Researcher: A phenylalanine on one of the target's helices marks this site, with loops rich in greasy side chains nearby. The target is an ester cyclase from an unclassified member of the Acidobacteriota, possibly just one domain of it: MTSAEIRAFCERFAKAWERSDVAALSACYAEDCEVVSPIFHTLRGRAEVETSFRDLFQAFSDYSIRVNDMIIDSDGGGRAALVWMAQSTHRGPIFGMPASGRRIESQVAFIMTLKDGRIASERRIYDFTGRLIQMGVLKAKTA

The starting binder is a nanobody, numbered sequentially along its chain rather than by an antibody scheme: DVQLVESGGGLVQPGGSLRLSCAASESLSRFKYMAWYRQGPGEQRELVAVIVDDGTSNYADSVKGRFTISRDNAKNMVYLLMSNLRPEDTAVYYCNRLAGRPWGQGTQVTVSS

Computed backbone of the complex, before any changes:
Amino acid sequence: MTSAEIRAFCERFAKAWERSDVAALSACYAEDCEVVSPIFHTLRGRAEVETSFRDLFQAFSDYSIRVNDMIIDSDGGGRAALVWMAQSTHRGPIFGMPASGRRIESQVAFIMTLKDGRIASERRIYDFTGRLIQMGVLKAKTA
Amino acid sequence: DVQLVESGGGLVQPGGSLRLSCAASESLSRFKYMAWYRQGPGEQRELVAVIVDDGTSNYADSVKGRFTISRDNAKNMVYLLMSNLRPEDTAVYYCNRLAGRPWGQGTQVTVSS
């Protein structure tokens, strides 16, 4: 992929996240993809990734993002790093807890390797402990 | 997939104590957040306790002060020490990673007078 094509892909990916569009997001991934994230650990294959998006968006249906940085490498099939600020409201049950109504804010980094115009592998980096504290699942340590 | 086997449940009178155990098929050091959940008859599964790999823990309000979660990464074990048990603590108890799948069979705790 060219750098312009990779940028266009990343923009579509970010828009699909902001719309909570599970079908569009699932289509961004290769059938045999691998995703590593703090919340879901290792997800293998498009079907597991799709299930994870359904679980996530039933609890956080007003997801909004602001892309802060995008780093593109057109070598091979293409690689990208996306950094964005994510905001949402905890409006549905998740982790065995009822909706808290709390606003959740965190910076997220996605490190992606593309193959045939789809995500072959992805690592998600964010402060999940910080999200759990914001949701009230954990308490912040006293300084 | 990690396999998690819960044990230590049983029938106990109000005010009694039980220690639940969870044996993991993989090294627990790979899992930052471990949790105990419970599901009463006709209810949804609810989070009871969570423990982070640094020892930080938190509890549902209904069990705070009575239950203690702990983990032993060397033995690949997670524990839930339950004391001063009440009839409303009756449930099937499950161990898992936070947001984890699949679920094990659980272990039944029954508190009856």
């Amino acid at each position: 992929m060219t750098s312009a094509e990779i940028r266009a892909f990343c923009e579509r990916f970010a828009k699909a996240w902001e719309r909570s569009d599970v079908a569009a997001l699932s289509a961004c991934y290769a059938e045999d993809c691998e995703v590593v994230s703090p919340i879901f650990h290792t997800l293998r294959g498009r079907a597991e990734v799709e299930t994870s998006f359904r679980d996530l968006f039933q609890a956080f249906s007003d997801y909004s993002i602001r892309v802060n940085d995008m780093i593109i490498d057109s070598d091979g099939g293409g690689r990208a790093a996306l950094v964005w600020m994510a905001q949402s409201t905890h409006r549905g049950p998740i982790f065995g807890m009822p909706a808290s109504g709390r606003r959740i804010e965190s910076q997220v980094a996605f490190i992606m390797t593309l193959k045939d115009g789809r995500i072959a592998s992805e690592r998600r980096i964010y402060d999940f402990t910080g999200r759990l504290i914001q949701m009230g699942v954990l308490k912040a340590k006293t300084a | 997939d990690v396999q998690l086997v819960e044990s230590g449940g049983g029938l106990v009178q109000p005010g009694g104590s039980l220690r639940l155990s969870c044996a993991a098929s993989e090294s627990l050091s790979r899992f930052k957040y471990m949790a105990w959940y419970r599901q009463g008859p006709g209810e949804q599964r609810e989070l009871v306790a969570v423990i982070v790999d640094d020892g930080t823990s938190n509890y549902a309000d209904s069990v705070k002060g009575r239950f203690t979660i702990s983990r032993d990464n060397a033995k690949n074990m997670v524990y839930l020490l339950m004391s001063n048990l009440r009839p409303e603590d009756t449930a099937v108890y499950y161990c898992n990673r936070l947001a984890g799948r699949p679920w094990g069979q659980g272990t039944q705790v029954t508190v009856s007078s």

Modeller: That phenylalanine is the target's Phe128, and the binder's Tyr33 and Leu98 start out against it. All the structures and binding effects we discuss are computed, not measured. Each variant is compared with the reference, meaning the best design so far.

Researcher: If we introduce asparagine in place of Ala99, should we expect the binder to improve?

Modeller: Yes, an improvement is expected. In the binder's CDR3 loop, alanine rests against the target's Ile39 and Phe95. Asparagine stays against Phe95 and adds a hydrogen bond to the Ile39 backbone. A short amide probably suits a spot where a polar backbone runs beside greasy side chains. This becomes the reference.

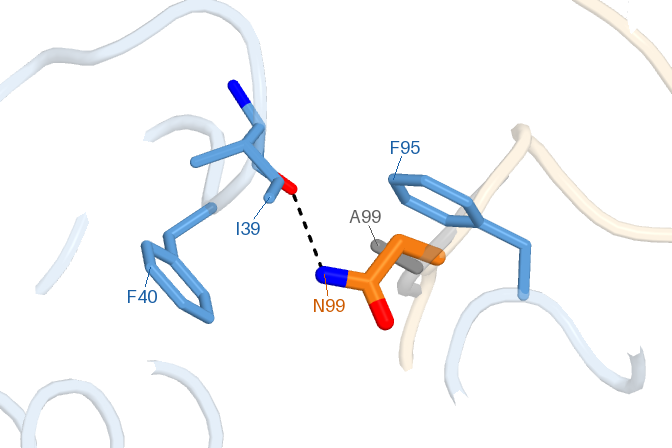
Asparagine in place of Ala99 near Ile39, Phe40 and Phe95, with the old side chain gray, the new one orange and target residues blue. Only one of the repeated predictions is pictured each time, with dashes for its possible hydrogen bonds; the text counts only contacts that most of the models share.

Researcher: What is the verdict on valine in place of Asn58, with proline in place of Leu98: tighter, looser or the same?

Modeller: Far looser, by prediction, and the variant finds no reliable binding position. Asn58, in CDR2, hydrogen-bonds to the backbone of target Gly136 and Val137. Leu98 lies against target Phe95 and Leu132, and its backbone bonds to His41. Proline lacks a backbone NH and might disrupt that arrangement, but either replacement could be responsible. The reference stands.

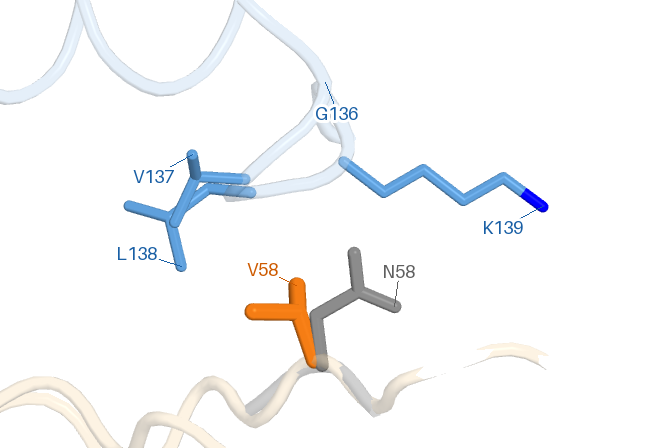
Valine in place of Asn58, overlaid on the reference pose near target residues Gly136 to Lys139.

Researcher: Which way does tryptophan in place of Val52, with glutamine in place of Gly100, push binding?

Modeller: Steeply downward in the prediction, again without a trustworthy pose. Val52, in CDR2, sits against target Leu138, while Gly100 only grazes target His41. Both replacements add bulk, so crowding is plausible, though it cannot be pinned on either.

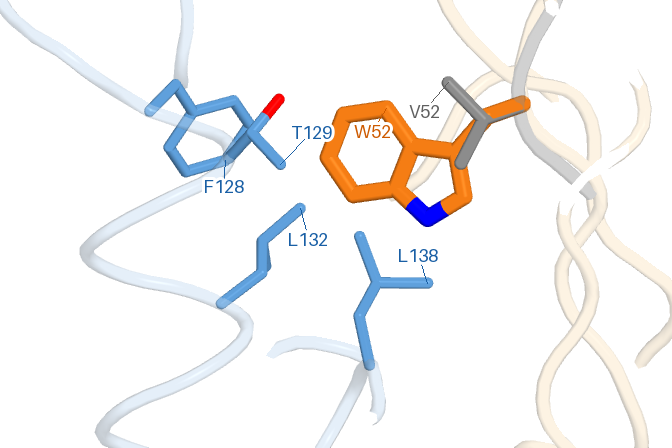
Tryptophan in place of Val52, overlaid on the reference pose near target Phe128, Thr129, Leu132 and Leu138.

Researcher: With leucine in place of Thr56 and glycine in place of Asn58, is the binder stronger or weaker than the reference?

Modeller: It is predicted to be stronger. Thr56 hardly reaches target Lys141, whereas leucine lies against both Lys141 and Leu138, plausibly using the lysine's hydrocarbon stem as a greasy surface. Glycine gives up the hydrogen bonds of Asn58 and only brushes target Val137 and Leu138. The binder's Leu98 also leaves target Phe95. This variant cannot divide the credit, and both replacements enter the reference.

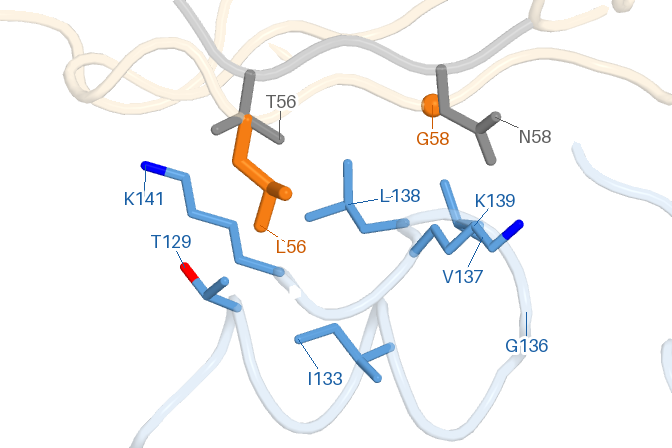
Leucine in place of Thr56 and glycine in place of Asn58, with target residues including Val137, Leu138 and Lys141.

Researcher: Should we expect improvement from glutamate in place of Asp54 and arginine in place of Gly58?

Modeller: No, expect a large decline. Asp54 has a marginal contact with target Lys141, and glutamate makes no lasting contact at all. Arginine bonds to the backbone of target Gly136 and Val137 and presses on Val137 and Leu138, while the binder's Leu56 trades Leu138 for Ala140. Filling position 58 may displace its neighbour, although the glutamate clouds that reading.

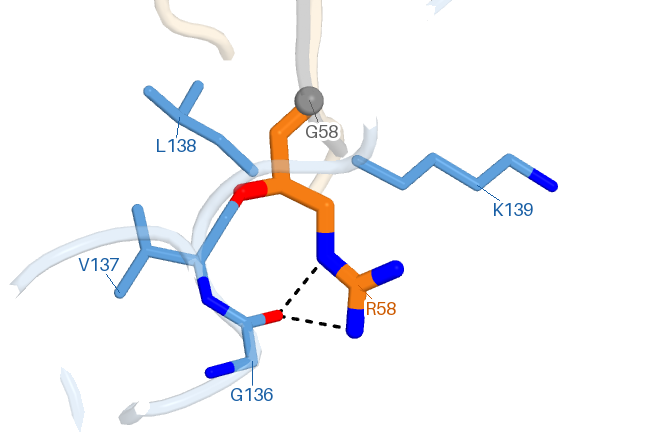
Arginine in place of Gly58 beside target Gly136, Val137, Leu138 and Lys139.

Researcher: Threonine in place of Ser57, and proline in place of Arg97: tighter, looser or the same?

Modeller: Tighter, as modelled. Threonine, like serine, only skims the target loop around Leu138, and proline touches target His41 less than arginine does. Nearby, the binder's Leu98 and Asn99 both settle against target Ile39, although Leu98 leaves Leu132 and Asn99 loses a backbone bond to His41. Proline may steady CDR3 in a useful shape, but neither replacement is tested alone. Both are carried forward.

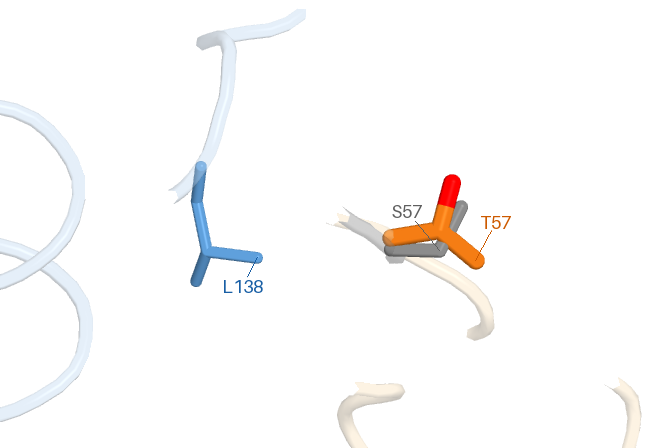
Threonine in place of Ser57 beside target Leu138.

Researcher: In which direction does binding move with threonine in place of Tyr33 and glycine in place of Tyr59?

Modeller: Sharply downward, according to the prediction. Tyr33, in CDR1, covers Phe128, Thr129 and Leu132 on the target helix and hydrogen-bonds to both the side chain and backbone of Thr129. Threonine barely reaches Leu132. Gly59 gains a backbone bond to target Val137, which Tyr59 only brushes. The lost helix contacts are the likelier cause, though the two replacements come together.

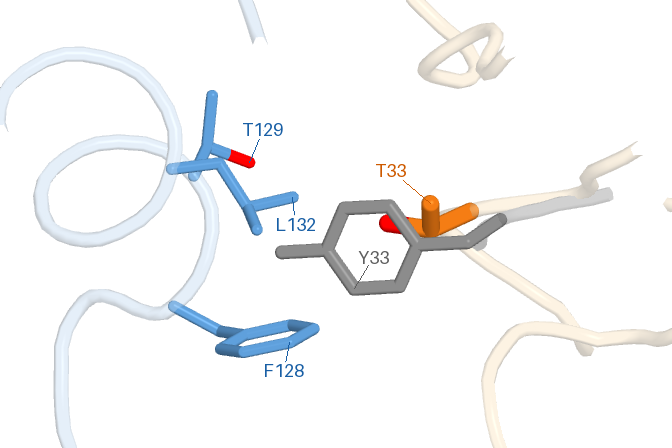
Threonine in place of Tyr33 facing target Phe128, Thr129 and Leu132.

Researcher: Which describes the variant with glycine in place of Asn99, a stronger binder or a weaker one?

Modeller: A much weaker one is predicted. Asparagine's bond to the target Ile39 backbone disappears, and its snug fit against Ile39 and Phe95 fades to a light touch. The binder's Leu98 also slips from Ile39 to Leu132. Glycine probably leaves the spot empty and the loop too flexible.

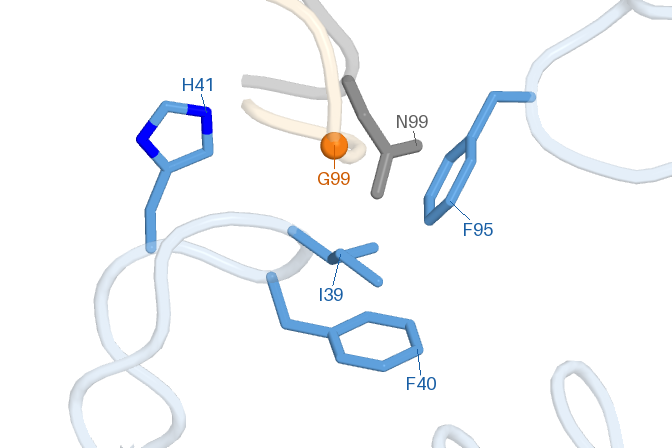
Glycine in place of Asn99 near target Ile39, Phe40, His41 and Phe95.

Researcher: If we introduce valine in place of Leu98, should the binder improve?

Modeller: No, a large decline is expected. Valine keeps the backbone bond to target His41 and the contact with Phe128, but loses Ile39. One carbon shorter and branched nearer the backbone, it seems unable to span Ile39 and Phe128 as leucine does.

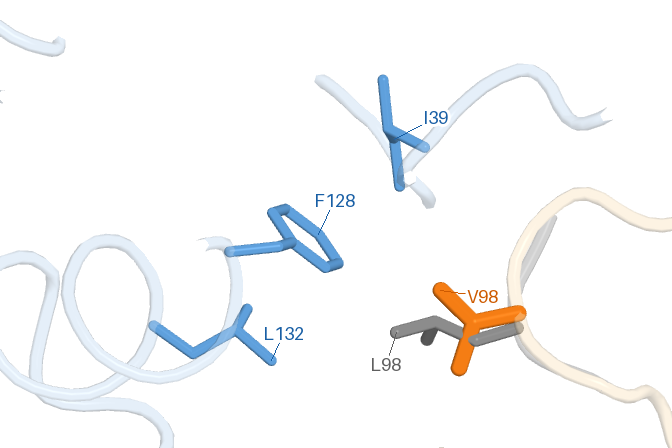
Valine in place of Leu98 among target Ile39, Phe128 and Leu132.

Researcher: And the verdict on alanine in place of Tyr33?

Modeller: Predicted binding is far looser. Tyrosine's packing along the target helix and its bonds to Thr129 vanish, leaving a faint touch on Phe128. The binder's Leu47 and Leu98 also lose packing against target Gly96 and Ile39, respectively. As this is the only replacement, it suggests that the tyrosine helps seat the wider interface.

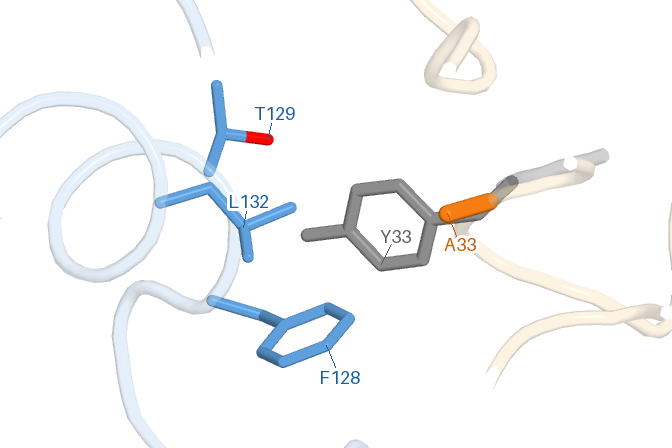
Alanine in place of Tyr33 facing target Phe128, Thr129 and Leu132.

Researcher: Where does glutamate in place of Asn99 push binding?

Modeller: Far downward, as computed. Glutamate still meets target Phe95 but loses the packing and hydrogen bond at Ile39, and the binder's Leu98 loses its hold on Ile39 and His41. Glutamate is longer, charged and unable to donate a hydrogen bond from its side chain, all plausible drawbacks here.

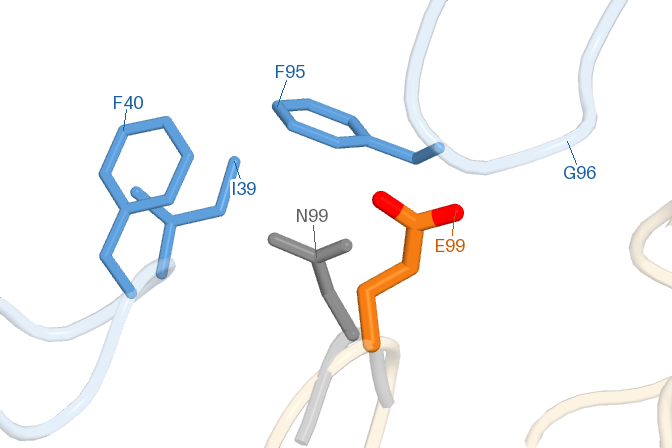
Glutamate in place of Asn99 near target Ile39, Phe40, Phe95 and Gly96.

Researcher: Is the binder stronger or weaker with threonine in place of Leu56 and asparagine in place of Gly58?

Modeller: Much weaker, in the prediction. These are the starting residues. Threonine hydrogen-bonds to target Lys141 but gives up leucine's packing, while asparagine bonds to the target Val137 backbone and lies against Val137 and Leu138. Across the interface, the binder's Leu98 and Asn99 both lose packing on Ile39. The new polar contacts apparently do not compensate.

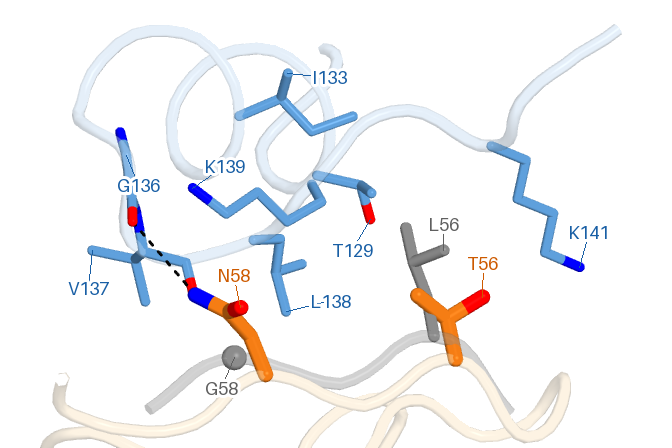
Threonine in place of Leu56 and asparagine in place of Gly58, with target residues including Val137, Leu138 and Lys141.

Researcher: Would you expect improvement from glutamine in place of Tyr33 and phenylalanine in place of Leu98?

Modeller: No, I expect a large decline. Glutamine keeps only target Phe128 from tyrosine's contacts. Phenylalanine retains leucine's partners and adds target Phe95, Met97 and Leu132, while the binder's Asn99 loses packing on Ile39. Losing the tyrosine could explain the drop, so the ring at 98 cannot be judged separately.

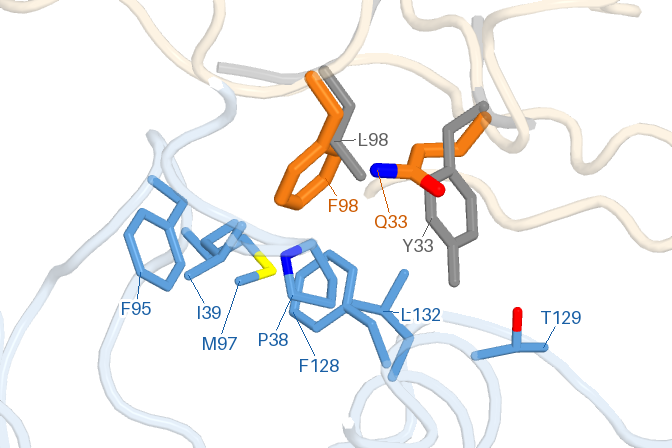
Glutamine in place of Tyr33 and phenylalanine in place of Leu98, with target residues including Ile39, Phe95, Phe128 and Thr129.

Researcher: What about asparagine in place of Gly58 alone: tighter, looser or the same?

Modeller: Far looser, by prediction, despite added contacts. Where glycine hardly touches, asparagine bonds to the backbone of target Gly136 and Val137 and packs along Val137 to Lys139. New polar links appear elsewhere too, including a salt bridge from binder Asp54 to target Lys141. Yet the binder's Leu98 and Asn99 again lose packing on Ile39. I infer that a side chain at 58 changes how the nanobody sits, at the expense of CDR3.

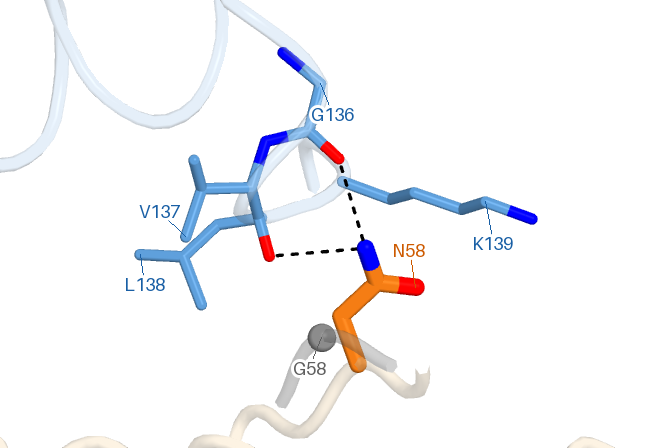
Asparagine in place of Gly58 beside target Gly136, Val137, Leu138 and Lys139.

Researcher: In which direction do methionine in place of Gly58 and isoleucine in place of Leu98 push binding?

Modeller: Strongly downward, as modelled, and the pose shifts. Methionine reaches target Leu132 and the stretch from Leu138 to Ala140, and CDR2 forms new backbone bonds, but the binder's Val52 leaves Leu138. Isoleucine keeps the bond to target His41 while losing Ile39 and Phe128. Either replacement could be at fault.

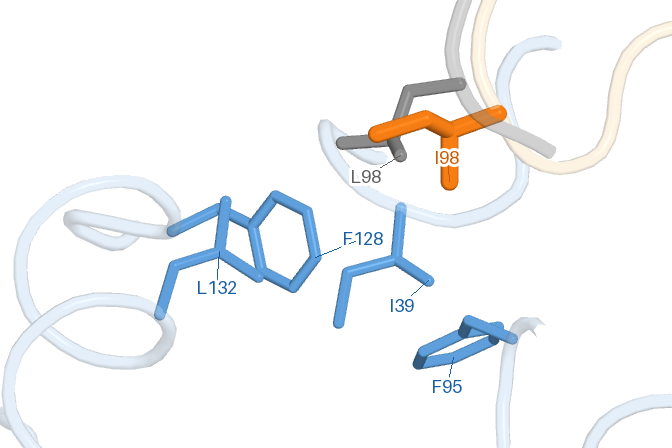
Isoleucine in place of Leu98 among target Ile39, Phe95, Phe128 and Leu132.

Researcher: Does histidine in place of Val52 make a stronger binder or a weaker one?

Modeller: A weaker one is predicted. Histidine keeps valine's contact with target Leu138 and adds packing and a hydrogen bond at Thr129. The binder's Val50 and Thr57 gain contacts as well, but Leu98 loses target Ile39. The larger ring may nudge the binder out of position, though the local contacts alone do not explain the decline.

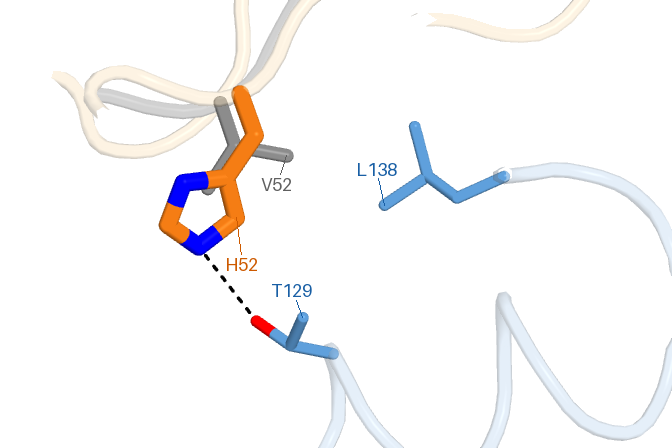
Histidine in place of Val52 near target Thr129 and Leu138.

Researcher: Which design comes out best overall?

Modeller: The one carrying Leu56, Thr57, Gly58, Pro97 and Asn99. It is predicted to bind far better than the start, with a confidently modelled interface: DVQLVESGGGLVQPGGSLRLSCAASESLSRFKYMAWYRQGPGEQRELVAVIVDDGLTGYADSVKGRFTISRDNAKNMVYLLMSNLRPEDTAVYYCNPLNGRPWGQGTQVTVSS

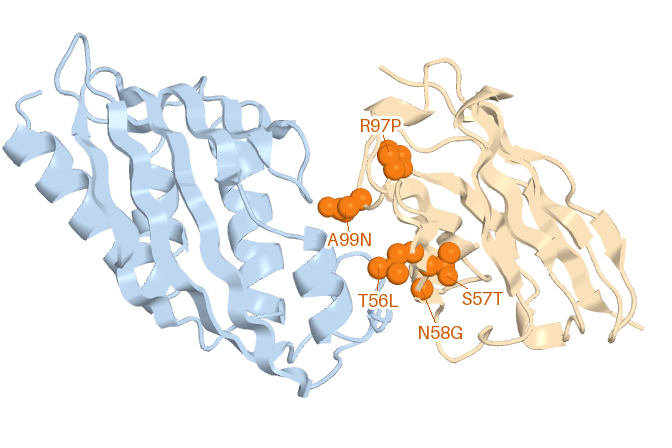
The whole final complex, with the target pale blue, the binder pale orange and side chains that differ from the start as orange spheres.

Researcher: So what does this target want from a binder?

Modeller: The predictions favor tyrosine at 33, whose ring and hydroxyl suit the target helix at Phe128, Thr129 and Leu132. In CDR3 they favor leucine at 98, spanning target Ile39 and Phe128, and asparagine at 99, bonding to the Ile39 backbone beside Phe95. Around target Leu138, the preferred design places aliphatic side chains at 50, 52 and 56, with glycine at 58. Its framework Leu47 holds target Gly96 and Met97, though that position is never varied, and Thr57 and Pro97 are supported only as a pair.

The predictions argue against shrinking 33 or 98, putting glycine or glutamate at 99, enlarging 52 or filling 58. Extra hydrogen bonds are repeatedly a poor trade when CDR3 loses its packing against the target's Ile39.